# Side-chain replacements in a minibinder against a Comamonadaceae N-acetyltransferase

A methionine projects from a helix of the target, an N-acetyltransferase from Comamonadaceae, into the site occupied by a 92-residue minibinder. All structures and binding effects described here were predicted, and none was measured.

Target sequence: MREQLRMKRPSYWEMAIWHKNTLCGLVLGKPSQKRTRLYIEGIEGNPAQHPLKGKIIAIALIASEMYADSIGCDQVWLVEPDPLLLDTYKRAGYNLVLPNKLLKRVFRLKSFATKEL

Starting binder sequence: MSWEEKKRRFEELRPKNLDEVVMVKGNAVPAIGAKYILKAAGIDVDGDPDLLGTRIVFVVTPPSDSPEDKAEAKRELRELVEFVNAAAEAAQ

Predicted complex (target, then binder):
Amino acid sequence: MREQLRMKRPSYWEMAIWHKNTLCGLVLGKPSQKRTRLYIEGIEGNPAQHPLKGKIIAIALIASEMYADSIGCDQVWLVEPDPLLLDTYKRAGYNLVLPNKLLKRVFRLKSFATKEL
Amino acid sequence: MSWEEKKRRFEELRPKNLDEVVMVKGNAVPAIGAKYILKAAGIDVDGDPDLLGTRIVFVVTPPSDSPEDKAEAKRELRELVEFVNAAAEAAQ
């Protein structure tokens, strides 16, 4: 183990959503170091036709929130949410944190969709 | 990036011997728990029983190879599955 790399890269949490033998969805995230937040870095749905088409985001959010709750997190943070899905996240109870152009460029701040549990 | 490429990247992030990894295991949520998650997501499983073929698998990769980190990851994963199943049973 490279000491600096391991100490600065916390564990990953992963979720796979299957319907029978078809992989329908993938979620990648990790808790913050103090386990106060669960960061969700990616939610991806299988673009091919499958019975869970159009349902992956909802399943992913519910399962992620349950995981966050089970490990003691107070919040779920979606990292750099897809702008086309912002209304979907708002309907799911997420608040949007969208830095202006200056903050993103100069301070390298990221966009988030956040939810208190 | 294509789904197949994303799938390969996702598999590369999982432990190489997931089924043999004593410190971290993927746990499939039992069918009752998967059904609960679908219902909590607003999905009408009663109207479409084929959706009961849904399975959800969680994997936690600990931050180090230390026994303490591995044990914590196993405990967290077990508690999640138990939490989901308890919630599902209470909602019946």
């Amino acid at each position: 183990m490279r000491e600096q790399l391991r100490m600065k890269r916390p564990s990953y949490w992963e979720m796979a959503i299957w319907h029978k033998n078809t992989l329908c969805g993938l979620v990648l995230g990790k808790p913050s170091q103090k386990r106060t937040r669960l960061y969700i870095e990616g939610i991806e749905g299988n673009p091919a036709q499958h019975p869970l088409k159009g349902k992956i985001i909802a399943i992913a959010l519910i399962a992620s929130e349950m995981y966050a709750d089970s490990i003691g997190c107070d919040q779920v943070w979606l990292v750099e949410p897809d702008p086309l899905l912002l209304d979907t996240y708002k309907r799911a109870g997420y608040n949007l944190v969208l830095p202006n152009k200056l903050l993103k460029r100069v301070f390298r701040l990221k966009s988030f969709a956040t939810k208190e549990l | 990036m294509s789904w197949e490429e994303k799938k390969r990247r996702f598999e590369e992030l999982r432990p190489k011997n997931l089924d043999e990894v004593v410190m971290v295991k993927g746990n499939a949520v039992p069918a009752i728990g998967a059904k609960y998650i679908l219902k909590a997501a607003g999905i009408d499983v009663d109207g479409d029983p084929d959706l009961l073929g849904t399975r959800i698998v969680f994997v936690v990769t600990p931050p180090s190879d230390s026994p303490e980190d591995k044990a914590e990851a196993k405990r967290e994963l077990r508690e999640l599955v138990e939490f989901v199943n308890a919630a599902a049973e209470a909602a019946q």

In the starting model, this methionine, target M66, met binder Y36, F83 and V84. Nearby, binder strand 3 paired with the target segment from Y12 to W18, and binder helix 1 lay across target L23, L26 and E44. Each design below carried one or two replacements in the binder and was compared with the parent, the best design up to that point.

## 1. I56R

I56R, in strand 3, was predicted to be severely damaging and was discarded. The isoleucine had rested against target M15, whereas the arginine variant could not be placed on the target with confidence. A long, charged side chain was probably a poor match for this nonpolar spot beside the paired strands.

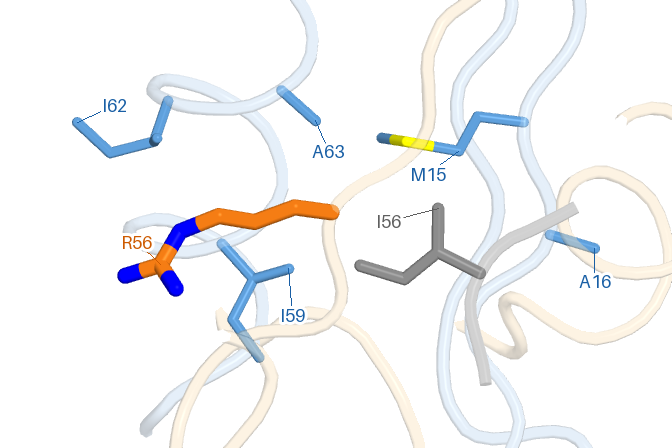
I56R overlaid on the parent's pose near target M15, A16, I59, I62 and A63, with the old side chain gray, the new one orange and target residues blue. Each close-up shows one of several predicted models, with close polar atoms joined by dashes; the text follows the consensus of the predictions, so the two can differ.

## 2. Y36N

Predicted affinity held level with Y36N in helix 2, and the parent was retained. The tyrosine had touched target M66, but the smaller, polar asparagine made no consistent contact. Binder V84 also lost M66, while binder A41 gained target I62. The ring therefore appeared dispensable in this parent.

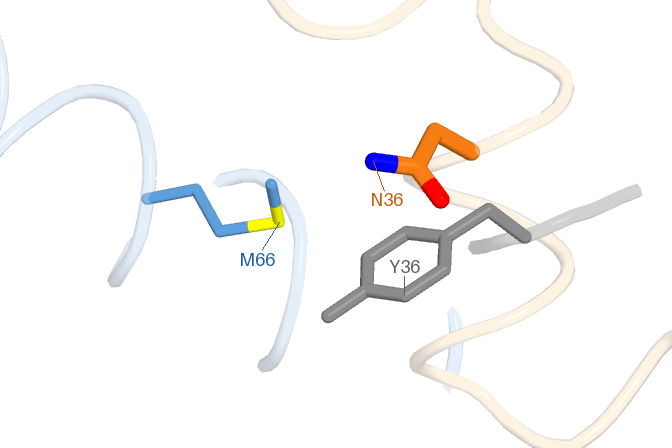
Y36N beside target M66.

## 3. F10Q

F10Q, in helix 1, outperformed the parent in silico and was carried forward. Phenylalanine had lain against target E14, A16 and L26. Glutamine kept A16 and L26, reached target W18 and L23, and hydrogen-bonded to E14. Binder K7 also gained a hydrogen bond to the backbone of target N21. The amide probably suited this mixed surface because it offered the carboxylate a partner that a phenyl ring could not.

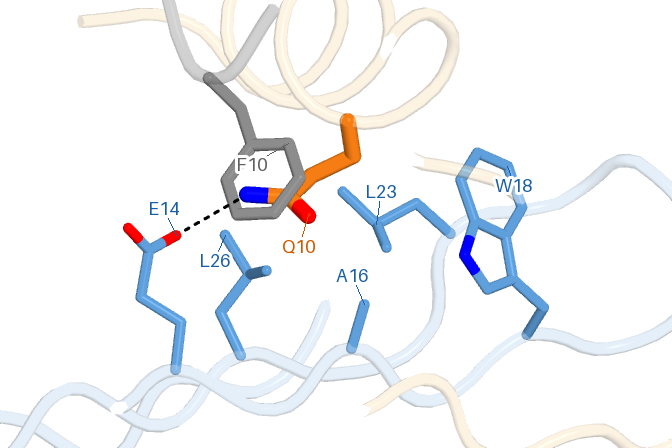
F10Q with target E14, A16, W18, L23 and L26, the old binder superposed on the new pose.

## 4. F58I

The strand 3 replacement F58I was predicted to be tolerated but was not adopted. Isoleucine touched target W13 and M15, as phenylalanine had, suggesting that an aliphatic group could cover this patch about as well as a ring. Elsewhere, gains such as a salt bridge from binder E72 to target R35 accompanied lost contacts with target I62 and M66.

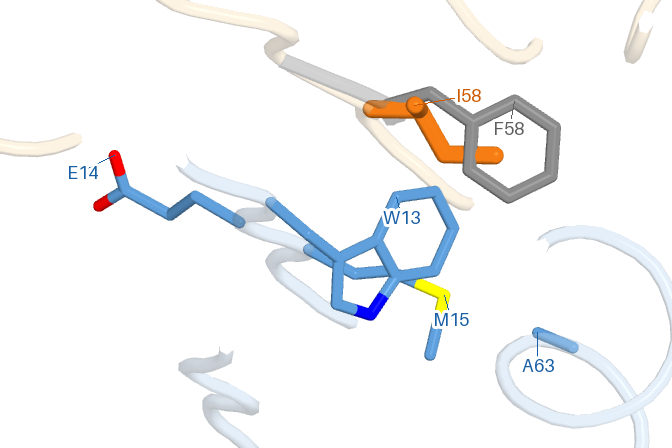
F58I near target W13, E14, M15 and A63.

## 5. R55E and L80F

Predicted affinity rose when R55E in strand 3 was combined with L80F in helix 4, and this design became the parent. Position 55 kept its backbone hydrogen bond to target W18 despite the charge reversal. At position 80, leucine had contacted target W13 and Y67, while phenylalanine met M66, Y67 and S70. Binder F58 and V60 gained target A63 and Y67, respectively. The larger ring may have filled the space against the target helix more completely, but neither replacement was tested alone.

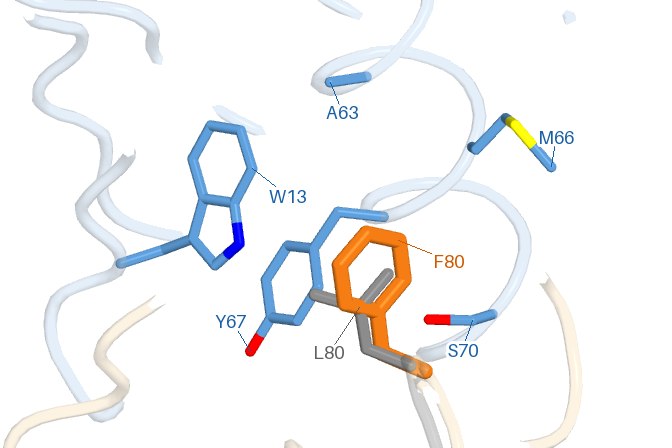
L80F among target W13, A63, M66, Y67 and S70.

## 6. A40F

A40F, in helix 2, was predicted to diminish binding and was dropped. Alanine had only grazed target I62, and phenylalanine made fuller contact with it. Near target R9, a backbone hydrogen bond from binder P63 gave way to a salt bridge from binder D69. The added bulk may have shifted the binder's seating, although the contacts did not establish a cause.

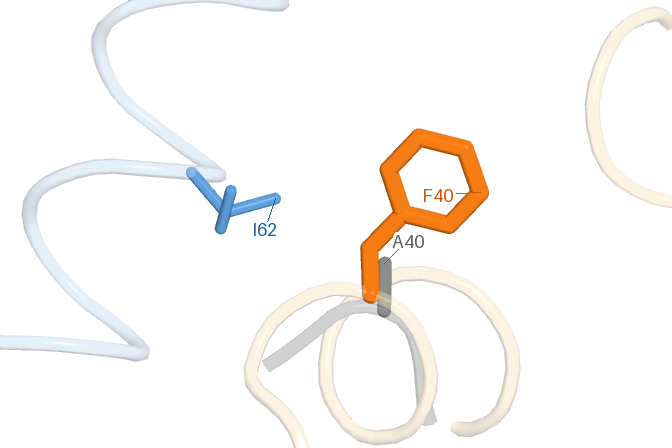
A40F beside target I62.

## 7. F83Y

With F83Y in helix 4, the design performed on a par with the parent in silico and was not kept. Both rings lay against target M66, D69 and S70, and the new hydroxyl allowed a hydrogen bond to target D69. Such a bond may do little more than replace the ones both groups would make with water.

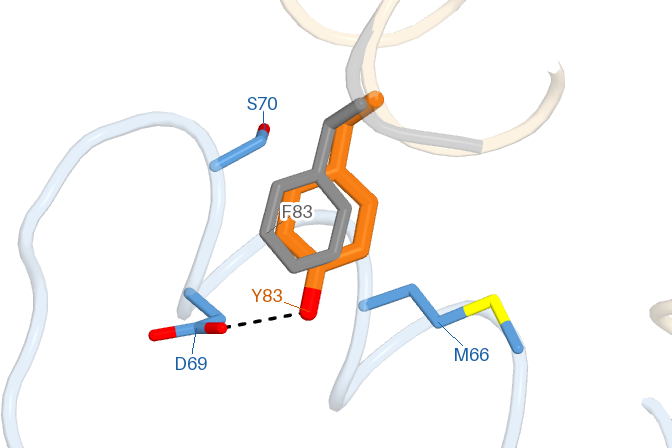
F83Y with target M66, D69 and S70.

## 8. V84S

Predicted affinity fell with V84S in helix 4, so valine stayed. It had been in nonpolar contact with target M66, which serine scarcely reached. Binder I37 gained target A63 and M66, while contacts with target L52 and R9 disappeared. A small hydroxyl side chain was probably a poorer neighbour for the methionine.

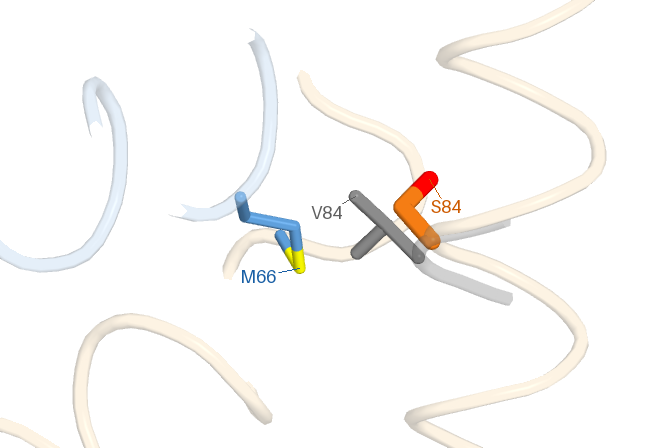
V84S beside target M66.

## 9. Y36V

Y36V, in helix 2, underperformed in silico and was rejected. Valine kept only a marginal hold on target M66, where tyrosine had made clear contact, and binder I37 gained target A63 and M66. Loss of the ring was an incomplete explanation, since asparagine had been tolerated in an earlier parent. The low helix propensity of β-branched valine may have contributed.

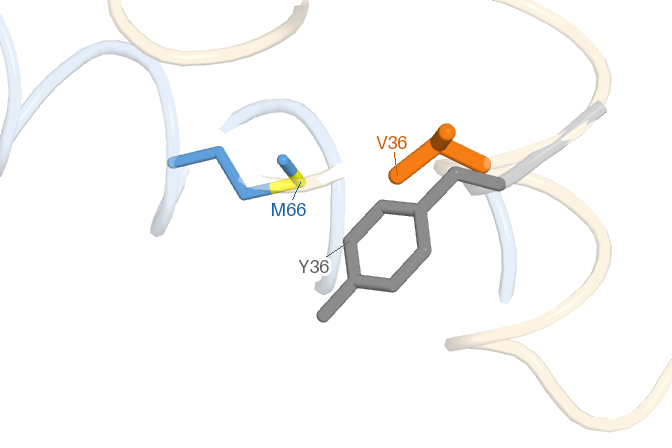
Y36V beside target M66.

## 10. P30V

P30V, in strand 2, was predicted to be advantageous and entered the parent. Neither proline nor valine made lasting contact with the target. Nevertheless, binder I37 gained target I62 and A63, binder A41 moved from target I59 to I62, and contacts with target L52 and H19 were lost. The effect was presumably indirect: valine favors strands and restores the backbone NH that proline lacks, which may have adjusted the fold supporting helix 2.

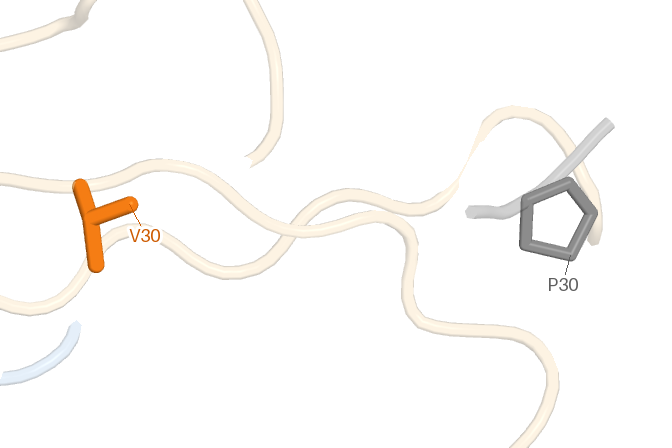
P30V, with the old binder superposed on the new pose and no target residue close enough to be drawn.

## 11. R14L

R14L, in the loop after helix 1, left predicted affinity essentially unchanged and was set aside. Leucine preserved the arginine's contact with target W18 but not its hydrogen bond to the backbone of target K20. Binder W3 also lost its hydrogen bond to target L23, and binder I37 lost target I62. These interactions seemed to contribute little.

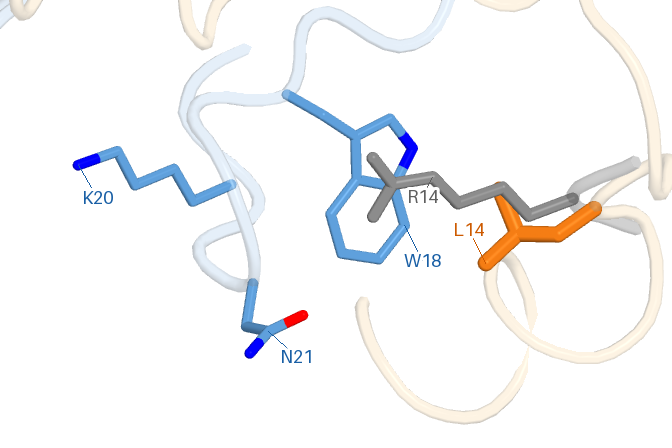
R14L near target W18, K20 and N21.

## 12. W3L and E76V

Together, W3L in helix 1 and E76V in helix 4 were predicted to be tolerated, and the parent stood. Tryptophan had spanned target L23 to L26 and E44 to P47, with a hydrogen bond to the L23 backbone, whereas leucine merely brushed N46. Valine exchanged the glutamate's salt bridge to target R35 and contact with I71 for a contact with Y67. The contacts did not explain why so extensive a loss had no net cost, and compensation between the replacements remained possible.

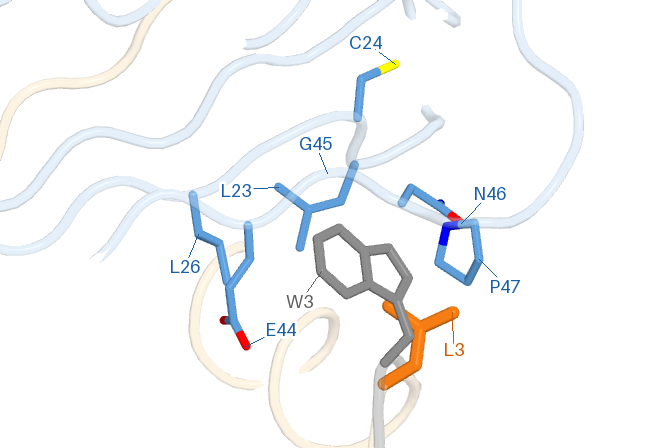
W3L near target L23, C24, L26, E44, G45, N46 and P47.

## 13. G53E and E76W

Combining G53E in helix 3 with E76W in helix 4 neither raised nor lowered predicted affinity appreciably, and neither was retained. E53 kept the glycine's backbone hydrogen bond to target K20 and added side-chain contact with it. W76 lay against target P31, R35 and I71 but gave up the salt bridge to R35, which now had the like-charged binder R75 nearby. Broader contact may have been offset by poorer charge pairing.

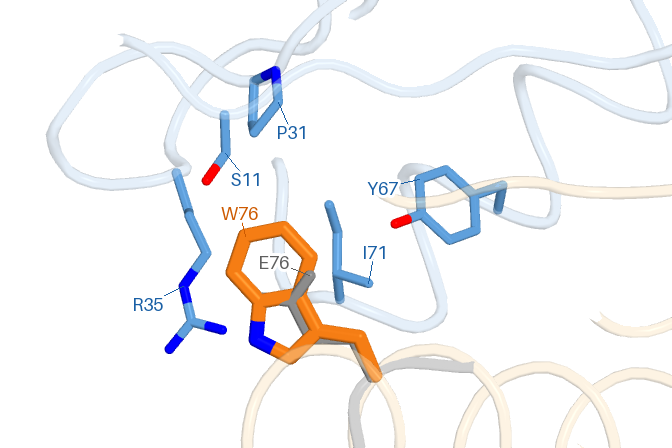
E76W near target S11, P31, R35, Y67 and I71.

## 14. R14K and E55Y

A design with R14K in the loop after helix 1 and E55Y in strand 3 matched the parent in silico without displacing it. Lysine still touched target W18 but lost the hydrogen bond to the K20 backbone. Tyrosine supplied such a bond, leaned on target W18 and K20, and preserved the strand pairing. That pairing had now persisted with arginine, glutamate and tyrosine at position 55, as expected of a backbone interaction.

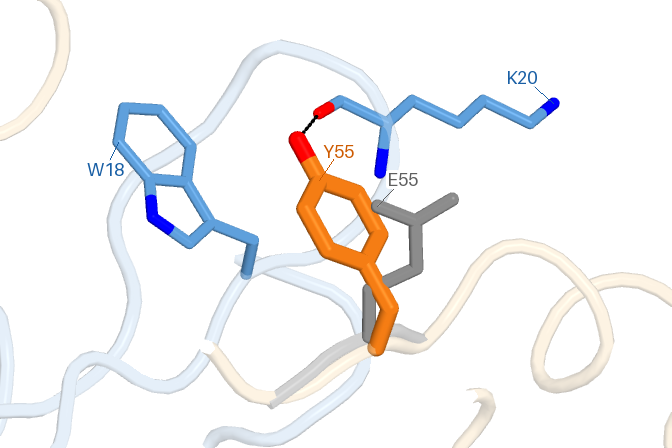
E55Y with target W18 and K20.

## 15. E79D and F83Y

The helix 4 pair E79D and F83Y was predicted to be neutral for binding and was not carried forward. Both acids at position 79 only skimmed target S70. Tyrosine again kept the phenylalanine's contacts and hydrogen-bonded to target D69, and, as in design 7, the added bond came with no evident benefit.

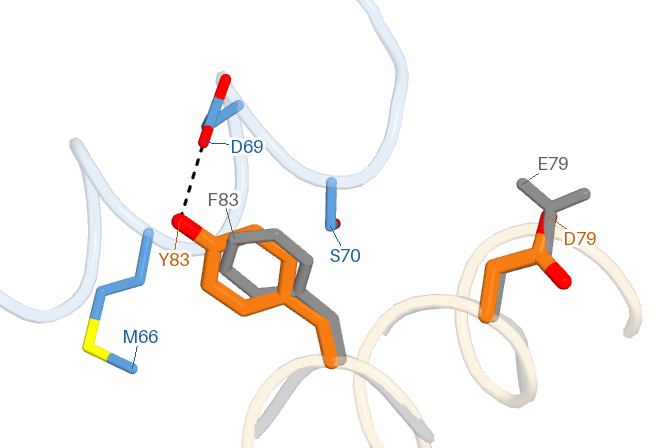
F83Y and E79D near target M66, D69 and S70.

## 16. Y36W

Y36W, in helix 2, was predicted to be damaging, and tyrosine was retained. Tryptophan still touched target M66, but binder I37 and A41 both lost target I62, with A41 returning to I59, and binder W3 lost target C24. The larger ring may have displaced helix 2. Across the replacements at position 36, contact with M66 did not track the outcome.

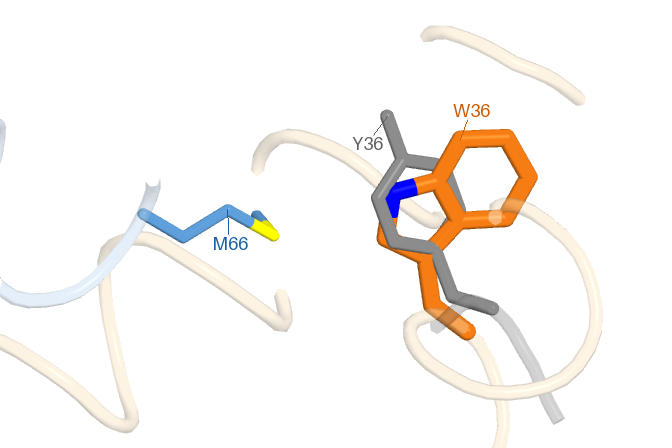
Y36W beside target M66.

## 17. L51Y

Predicted affinity stayed about the same with L51Y in helix 3, and the parent was kept. Leucine had touched target P51, whereas tyrosine lay against target L52 and K55. This loop surface apparently accepted either side chain.

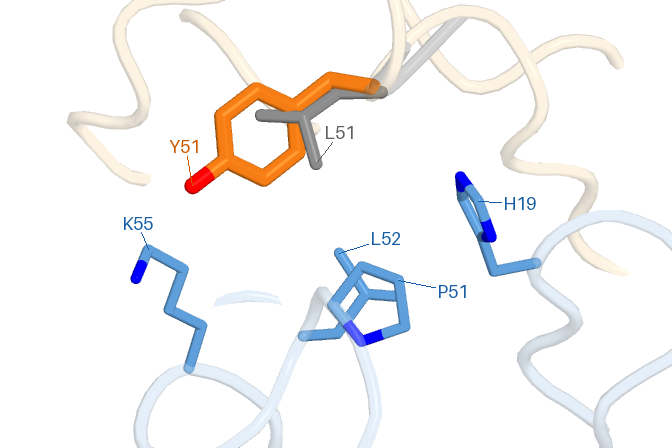
L51Y near target H19, P51, L52 and K55.

## The resulting binder

Design 10 was the best overall, combining F10Q, P30V, R55E and L80F. It far outperformed the starting binder in silico, and its interface was modelled with confidence.

Final binder sequence: MSWEEKKRRQEELRPKNLDEVVMVKGNAVVAIGAKYILKAAGIDVDGDPDLLGTEIVFVVTPPSDSPEDKAEAKRELREFVEFVNAAAEAAQ

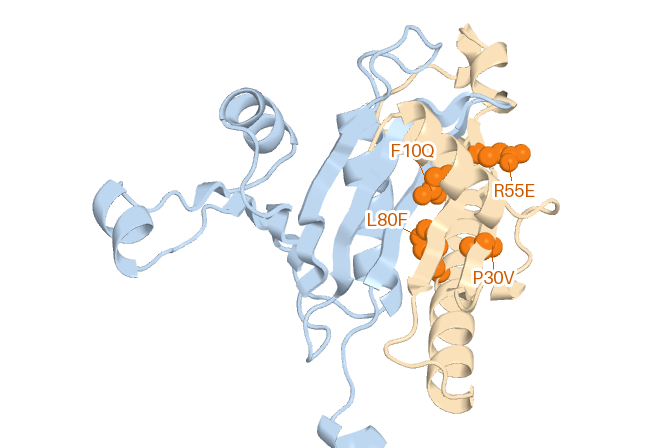
The whole final complex, with the target pale blue, the binder pale orange and side chains that differ from the start as orange spheres.

## What the predictions favor at this site

The predictions favored a binder strand that paired through positions 55, 57, 59 and 61 with the backbone of target W18, A16, E14 and Y12. Its nonpolar side chains covered target W13 and M15, with isoleucine at 56 and either phenylalanine or isoleucine at 58. Arginine at 56 was the most damaging replacement modelled.

The target helix around I62, M66 and Y67 favored hydrophobic partners of suitable size: alanine at binder position 40, valine at 84, and phenylalanine or tyrosine at 83. Phenylalanine at 80 was favored only as tested, together with R55E. Replacements to avoid were phenylalanine at 40, serine at 84, and valine or tryptophan at 36.

Beside target E14, glutamine was preferred to phenylalanine at binder position 10, and away from the interface valine was preferred to proline at 30. Binder positions 3, 14, 51, 53, 76 and 79 accepted replacements, several only tested in pairs, and added contacts at those sites did not by themselves signal higher predicted affinity.